# Reshaping a minibinder against an EF-hand domain-containing protein

The target is an EF-hand domain-containing protein, or possibly one domain of it. Its binding site is mostly helical, with a largely hydrophobic surface beside a charged, arginine-rich stretch near the N-terminus.

Target sequence: MDSAEYERRIAARFATFDQDGNGYISREDFSTAAQALLAEFGVTARSEKGQALYIGAEAFWQGMAGIADRDGDQRITKDEFVGGAVKRLRDNPARFAEIARPFLHALIALADGDGDASVTAGEVQRVLRVLGVQPDVAEQAAATLGPVTEDQVVSAFASYFTVPE

Starting 69-residue binder: MSKKEKKRRKKVIKRIKKILKYFKKKGVMKKEEVDEMMKKLDKMSLEEAEKAQDYFEQLLDIFQFFFPQ

This is the structural model for those sequences.
């Protein structure tokens, strides 16, 4: 993969985290996503599942900020994200998965209606839509992927910044 | 269409065709589906092509998230 294509993919992934499109990733992006997910699945913030999701979202934010927020201003710019991703996460692929794991575990538990650690294609579609994926893309992606497990999602996050040649 | 817009349209369509070939290779899209989309792309306006690019780029990113090879 040439460096221009790599940079394009990393920039697209920044945009995924910058939910409100203001040019920064912030704590609010993570907590707002958690709130929207709970609303979609009809779970209150005070419940055990709701608390786990907010705790995981905060941990995910703190891990991201620790890697990428160079100024300590509680905002991650696109340049900080790209710089942090290239230098710290590409050489240590398991670290991004570790940062995300509490959130991913809570999200799977939220979306997994029967508690078997597997999320159906329909539940995958709902999660993708809540996270800002275009409705027709979310439908097609969920159909292509089928059901997913926590292990599959964690494994995907472990290679998030190591997109190979 | 201006000269600048014609160049932009051509670049957009070229990128979509690259994604379609990748999806065919990976079995995400069947040959017939890819061939039909290739014909549609040649008839798209710049605006239509840009919308199609948004769709295929987002789908590609999700697919490669789970299958990065």

Nothing here is measured: all structures and effects on binding are a model's predictions.

The binder starts with its third helix against the site. Its Tyr55, Gln58, Leu59 and Ile62 cover the target from Val133 to Ala141, while its Phe65 and Phe66 meet target residues from Leu145 to Tyr160. On the charged side, binder Asp61 and Gln64 engage target Arg13 and Arg9, respectively. From the binder's first helix, Arg15 and Lys18 form salt bridges with target Glu5.

Each mutant is built from and compared with the reference, meaning the best design so far.

## F67L

Our model estimates that F67L diminishes binding. Binder Phe67, in the loop after the third helix, only grazes target Leu145, and the mutant cannot be placed reliably on the target. So faint a contact does not explain the loss. Phe67 stays.

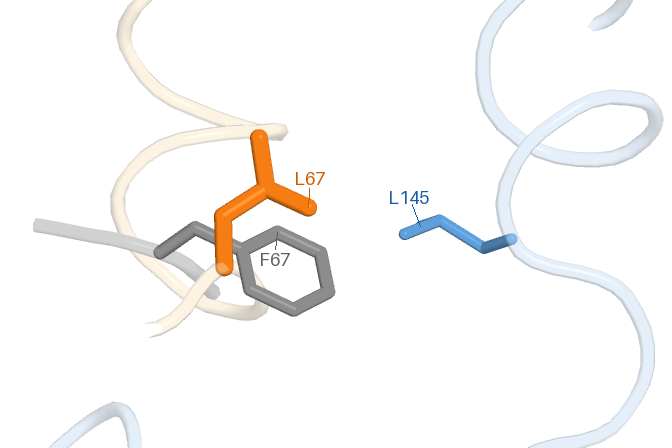
F67L beside target Leu145, with the old side chain in gray, the new one in orange and the target in blue. Throughout, dashed lines are the polar contacts of just the one model drawn; the discussion ignores those that don't recur across predictions.

## K18R+Q58M+L59E

Our model suggests that K18R+Q58M+L59E greatly hinders recognition of the target. No dependable complex emerges, so the old contacts are our only guide. Arginine keeps the charge that pairs with target Glu5, but methionine cannot reproduce binder Gln58's hydrogen bonds to target Gln134. Glutamate puts a charge where binder Leu59 lies against target Val137, Gln140 and Ala141. Either of these last two changes could be costly, and all three are dropped.

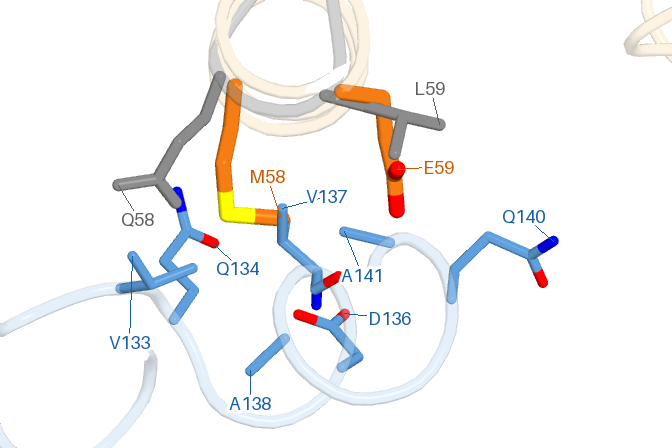
Q58M and L59E laid onto the reference's pose, near target Val133, Gln134, Val137, Gln140 and Ala141.

## F65I

F65I is predicted to render the binder less potent at binding the target. Binder Phe65, near the end of the third helix, rests on target Ala156, Phe157 and Tyr160, whereas the mutant's placement is uncertain. Isoleucine branches close to the backbone and may fit this helical position poorly. The reference stands.

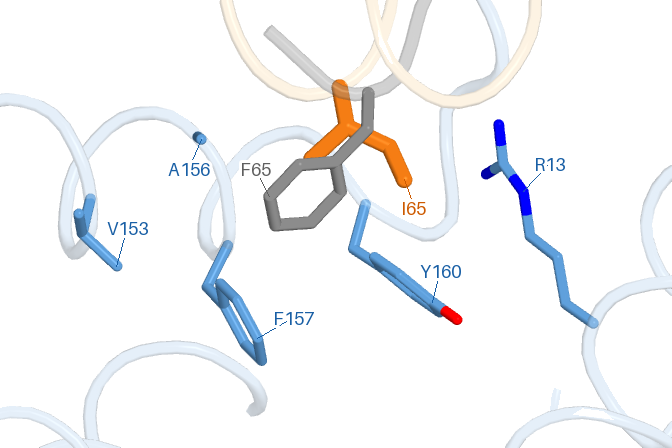
F65I among target Arg13, Ala156, Phe157 and Tyr160.

## F65L

Our model estimates that F65L leaves binding about the same. Leucine keeps the contact with target Tyr160, loses those with Ala156 and Phe157, and makes a backbone hydrogen bond to target Ser159. Binder Gln64 and Pro68 gain contacts with target Pro164 and Ser159, which may offset the missing ring. The change is not kept.

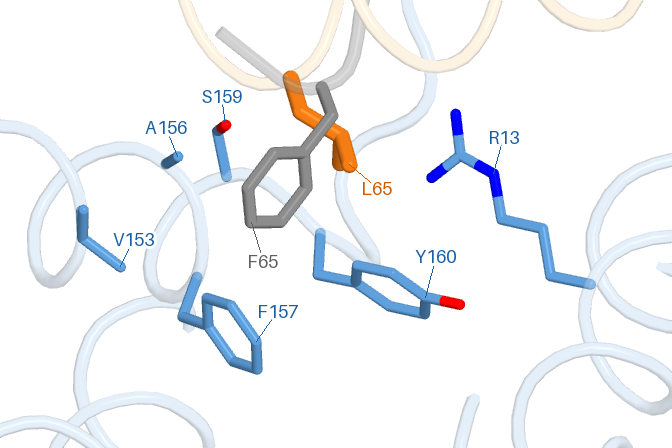
F65L with target Ala156, Phe157, Ser159 and Tyr160.

## F63L

Our model suggests that F63L has little effect on recognition of the target. Phe63, on the binder's third helix, only brushes target Thr144, while leucine settles against Ala141, Thr144 and Leu145 there. Added contact need not improve a design, and Phe63 remains.

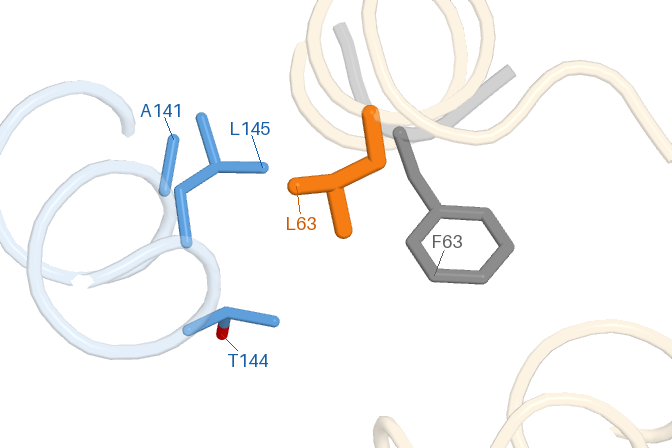
F63L beside target Ala141, Thr144 and Leu145.

## Q58M+L59Q+F65M

Q58M+L59Q+F65M is expected to make the binder far less potent, and it yields no reliable bound structure. The changes remove the amide that bonds to target Gln134, put a polar group by target Val137 and Ala141, and replace the ring against target Tyr160 with a flexible chain. Their effects cannot be separated, and none is kept.

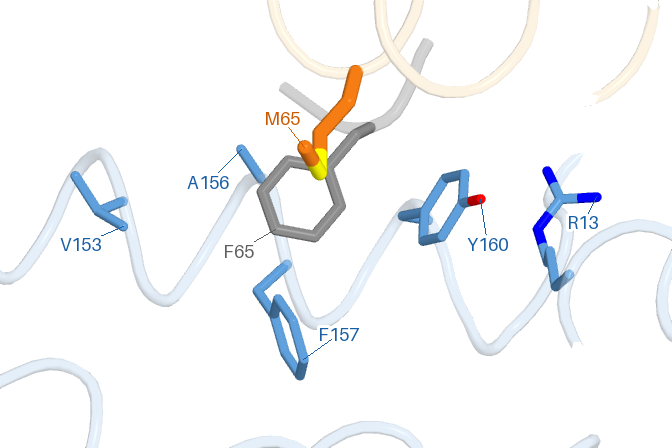
F65M near target Ala156, Phe157 and Tyr160.

## F66L

Our model estimates that F66L sharply diminishes binding. Binder Phe66 sits in a hydrophobic patch formed by target Leu145, Val148 and Val153, but with leucine the binder finds no convincing position. Since leucine is also hydrophobic, the ring's size and flat shape probably matter. Phe66 stays.

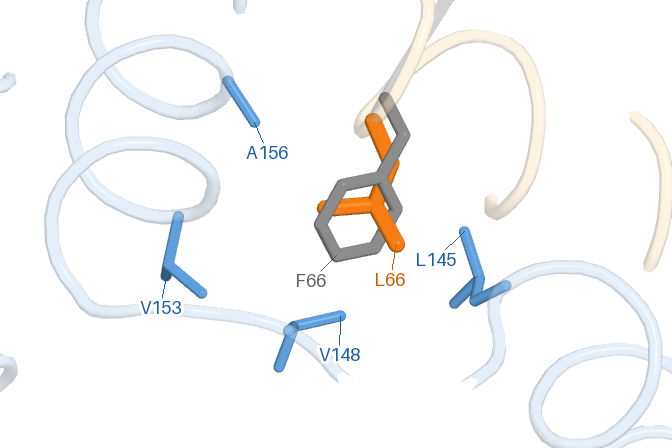
F66L among target Leu145, Val148, Val153 and Ala156.

## K18A+Y55R+F66Y

Our model suggests that K18A+Y55R+F66Y severely hinders recognition, leaving the bound arrangement unresolved. The mutant gives up binder Lys18's salt bridge to target Glu5 and binder Tyr55's ring against target Asp136 and Val137. Tyrosine at binder position 66 would also bring a hydroxyl into the hydrophobic patch. Any of these could contribute, and the reference is unchanged.

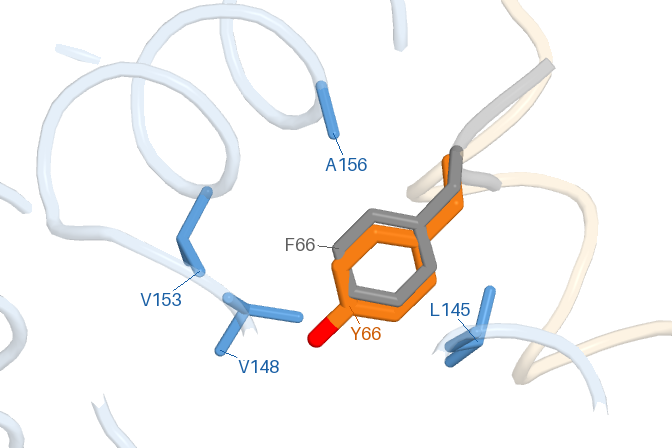
F66Y with target Leu145, Val148, Val153 and Ala156.

## L59Y+F63Y+F67N

L59Y+F63Y+F67N is predicted to render the binder more potent. Binder Tyr59 loses leucine's contact with target Val137, keeps those with Gln140 and Ala141, and adds a hydrogen bond to target Thr144. Binder Tyr63 now rests on that same threonine, while binder Asn67 skims target Leu145 much as phenylalanine does.

Tyrosine offers both a ring and a hydroxyl, which plausibly suits this partly polar edge of the site, though no change is tested alone here. The mutant becomes the reference.

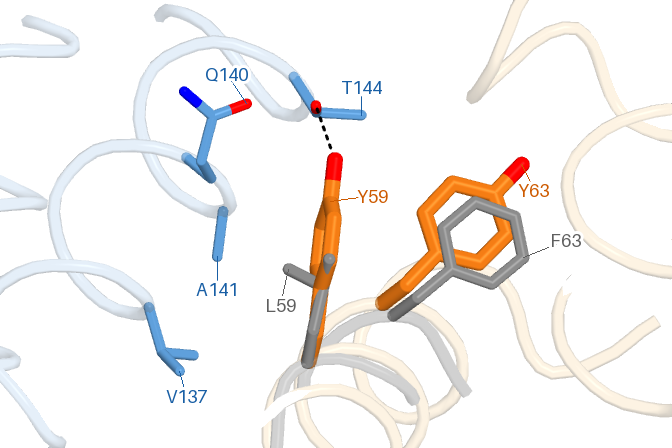
L59Y and F63Y beside target Val137, Gln140, Ala141 and Thr144.

## Y22R+Q58E+D61V

Our model estimates that Y22R+Q58E+D61V greatly diminishes binding, and it cannot settle on a complex. Binder Tyr22 and Asp61 have no consistent target contact in this reference. That casts suspicion on Q58E, which adds a charge near target Val133 and Val137 and removes a hydrogen bond donor facing Gln134. Valine could also weaken the binder's helix. All three are discarded.

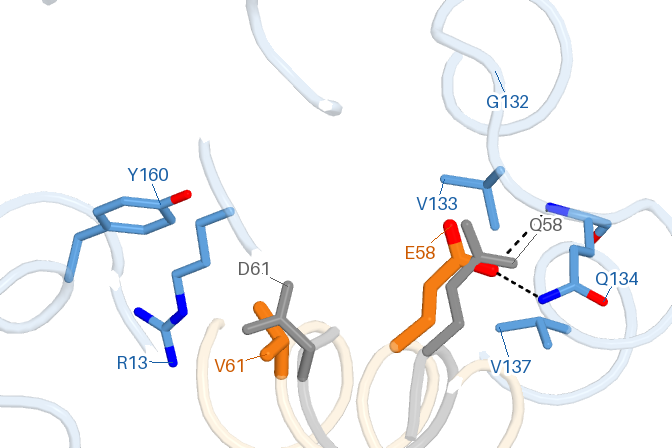
Q58E and D61V near target Arg13, Val133, Gln134 and Val137.

## Y22R+D61W+I62F

Our model suggests that Y22R+D61W+I62F strongly hinders recognition. Of the replaced binder residues, only Ile62 holds steady contacts, with target Val133 and Ala141. Two bulky neighboring rings may crowd the middle of the interface, but there is no trustworthy mutant structure to check this against. The reference stands.

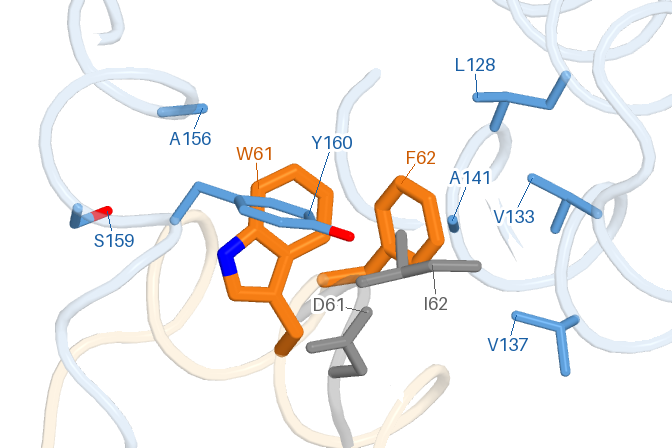
I62F and D61W near target Leu128, Val133, Ala141 and Tyr160.

## I16V+E36K+Y59L

I16V+E36K+Y59L renders the binder less potent in the model. Binder positions 16 and 36, on the first and second helices, have no stable target contact before or after. Leucine at binder position 59 regains target Val137 but loses the hydrogen bond to Thr144. This supports a role for the tyrosine, although the other changes could act through the fold. Tyr59 stays, as does the rest of the reference.

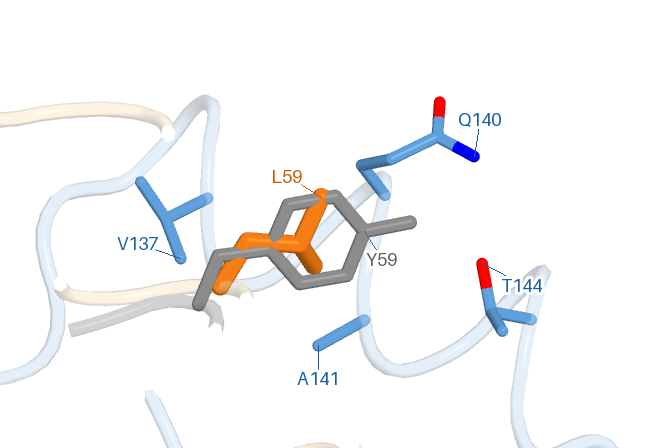
Y59L with target Val137, Gln140, Ala141 and Thr144.

## Q58M+Y59Q+P68Y

Our model estimates that Q58M+Y59Q+P68Y cuts binding sharply, with no clear docking position. The binder loses the amide that bonds to target Gln134, the ring lying on target Gln140 and Ala141, and the loop proline touching target Ser159. Every mutant so far that replaces binder Gln58 fares badly, though always with other changes present. This one is dropped.

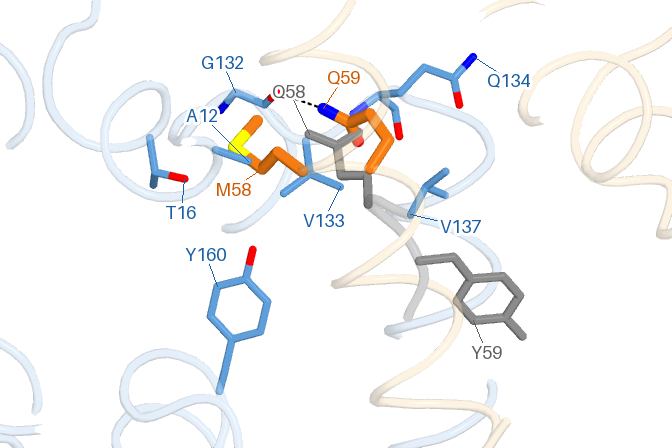
Q58M and Y59Q with target Val133, Gln134 and Val137.

## E36F+I62V+Q69N

Our model suggests that E36F+I62V+Q69N greatly impairs recognition, and the mutant's contacts are uncertain. Binder Glu36 and Gln69 have no lasting target partner in the reference. Valine is one carbon shorter than binder Ile62 and may leave a gap against target Val133 and Ala141. Alongside the I62F mutant, this hints at a narrow size preference, though neither isolates it. Nothing carries forward.

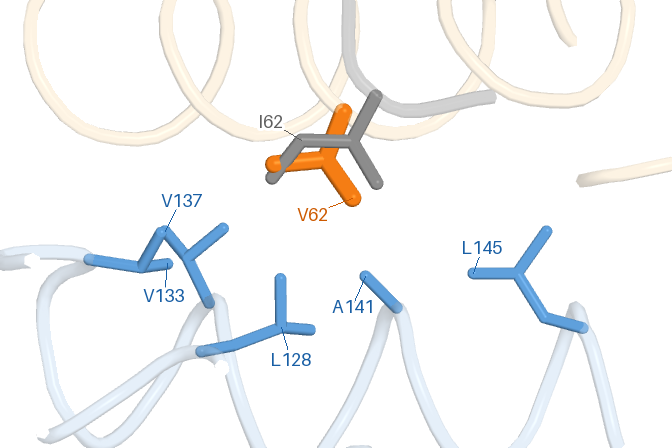
I62V among target Leu128, Val133, Val137 and Ala141.

## F65D

F65D is predicted to render the binder more potent. Aspartate gives up the ring's contacts with target Ala156 and Phe157, but forms salt bridges with target Arg9 and Arg13. It still touches target Tyr160, and its backbone bonds to Ser159. Elsewhere, binder Arg15 and Lys18 gain contacts with target Glu5, and binder Glu57 with target Arg8.

This position seems to border both surfaces of the site, so an acid can reach arginines that leucine and isoleucine cannot pair with. F65D joins the reference.

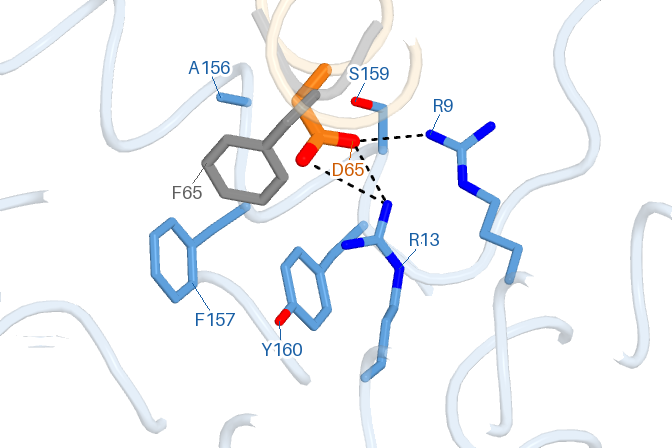
F65D with target Arg9, Arg13, Ser159 and Tyr160.

## Q69K

Our model estimates that Q69K boosts binding. The binder's terminal Gln69 lies against target Glu165, whereas lysine only grazes it. Binder Asp65 also loses its bridge to target Arg9, and binder Val28 its contact with target Thr144. These contacts do not explain the gain, though a looser attraction between lysine and glutamate may help. Q69K is kept.

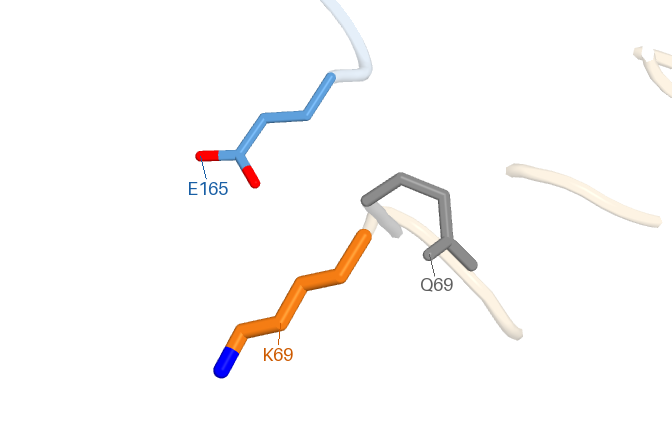
Q69K beside target Glu165.

## Q53E+D54Q+D65W

Our model suggests that Q53E+D54Q+D65W severely hinders recognition. Binder position 53 loses a faint contact with target Arg8, and position 54 loses its backbone hydrogen bond to target Gln134. Tryptophan covers target Ala156, Phe157 and Tyr160 and bonds to the Ala156 backbone, but forfeits aspartate's bridge to target Arg13.

Binder Asp61 takes over that arginine, yet binder Arg15 and Lys18 let go of target Glu5. The lost polar contacts may outweigh the added packing. None of the changes is kept.

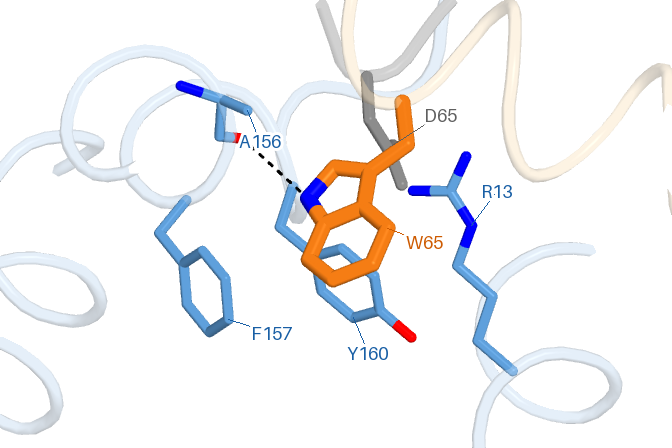
D65W among target Arg13, Ala156, Phe157 and Tyr160.

## L59Y+F63Y+F65D+F67N+Q69K

The best design overall carries these five changes. It is predicted to bind far better than the starting design, and its interface is modelled with confidence.

Final sequence: MSKKEKKRRKKVIKRIKKILKYFKKKGVMKKEEVDEMMKKLDKMSLEEAEKAQDYFEQYLDIYQDFNPK

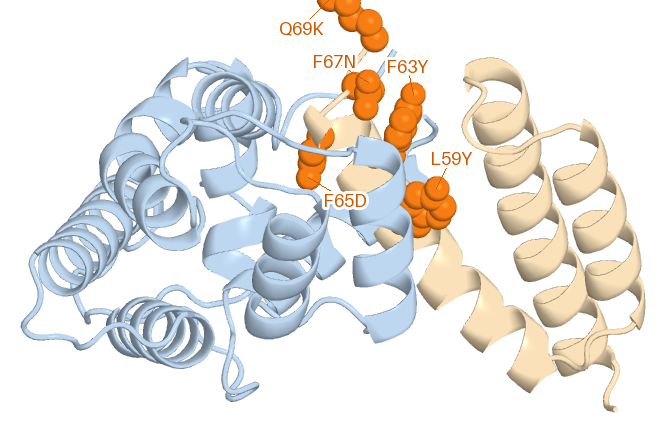
The whole final complex, with the target in pale blue, the binder in pale orange and the side chains that differ from the start as orange spheres.

## What this target wants from a binder

The predictions favor a third helix with a closely fitted hydrophobic center. Binder Phe66, against target Leu145, Val148 and Val153, has the clearest support, since even leucine is a poor substitute. Combined changes also argue for keeping binder Ile62 against target Leu128, Val133 and Ala141, and binder Gln58 for its hydrogen bonds to target Gln134.

Around that center, the predictions favor matched polar groups. Tyrosines at binder positions 59 and 63 meet target Thr144. The binder's acidic Glu57, Asp61 and Asp65 pair with target Arg8, Arg9 and Arg13, respectively, and its basic Arg15 and Lys18 pair with target Glu5. The binder's tail accepts Asn67 alongside the tyrosines and prefers lysine to glutamine at position 69.

They argue against replacing the binder's Gln58 or Phe66, resizing Ile62, or putting glutamate or glutamine at position 59, although only the warning about Phe66 rests on a single change. At binder position 65, they favor aspartate facing the target's arginines over every hydrophobic side chain tried.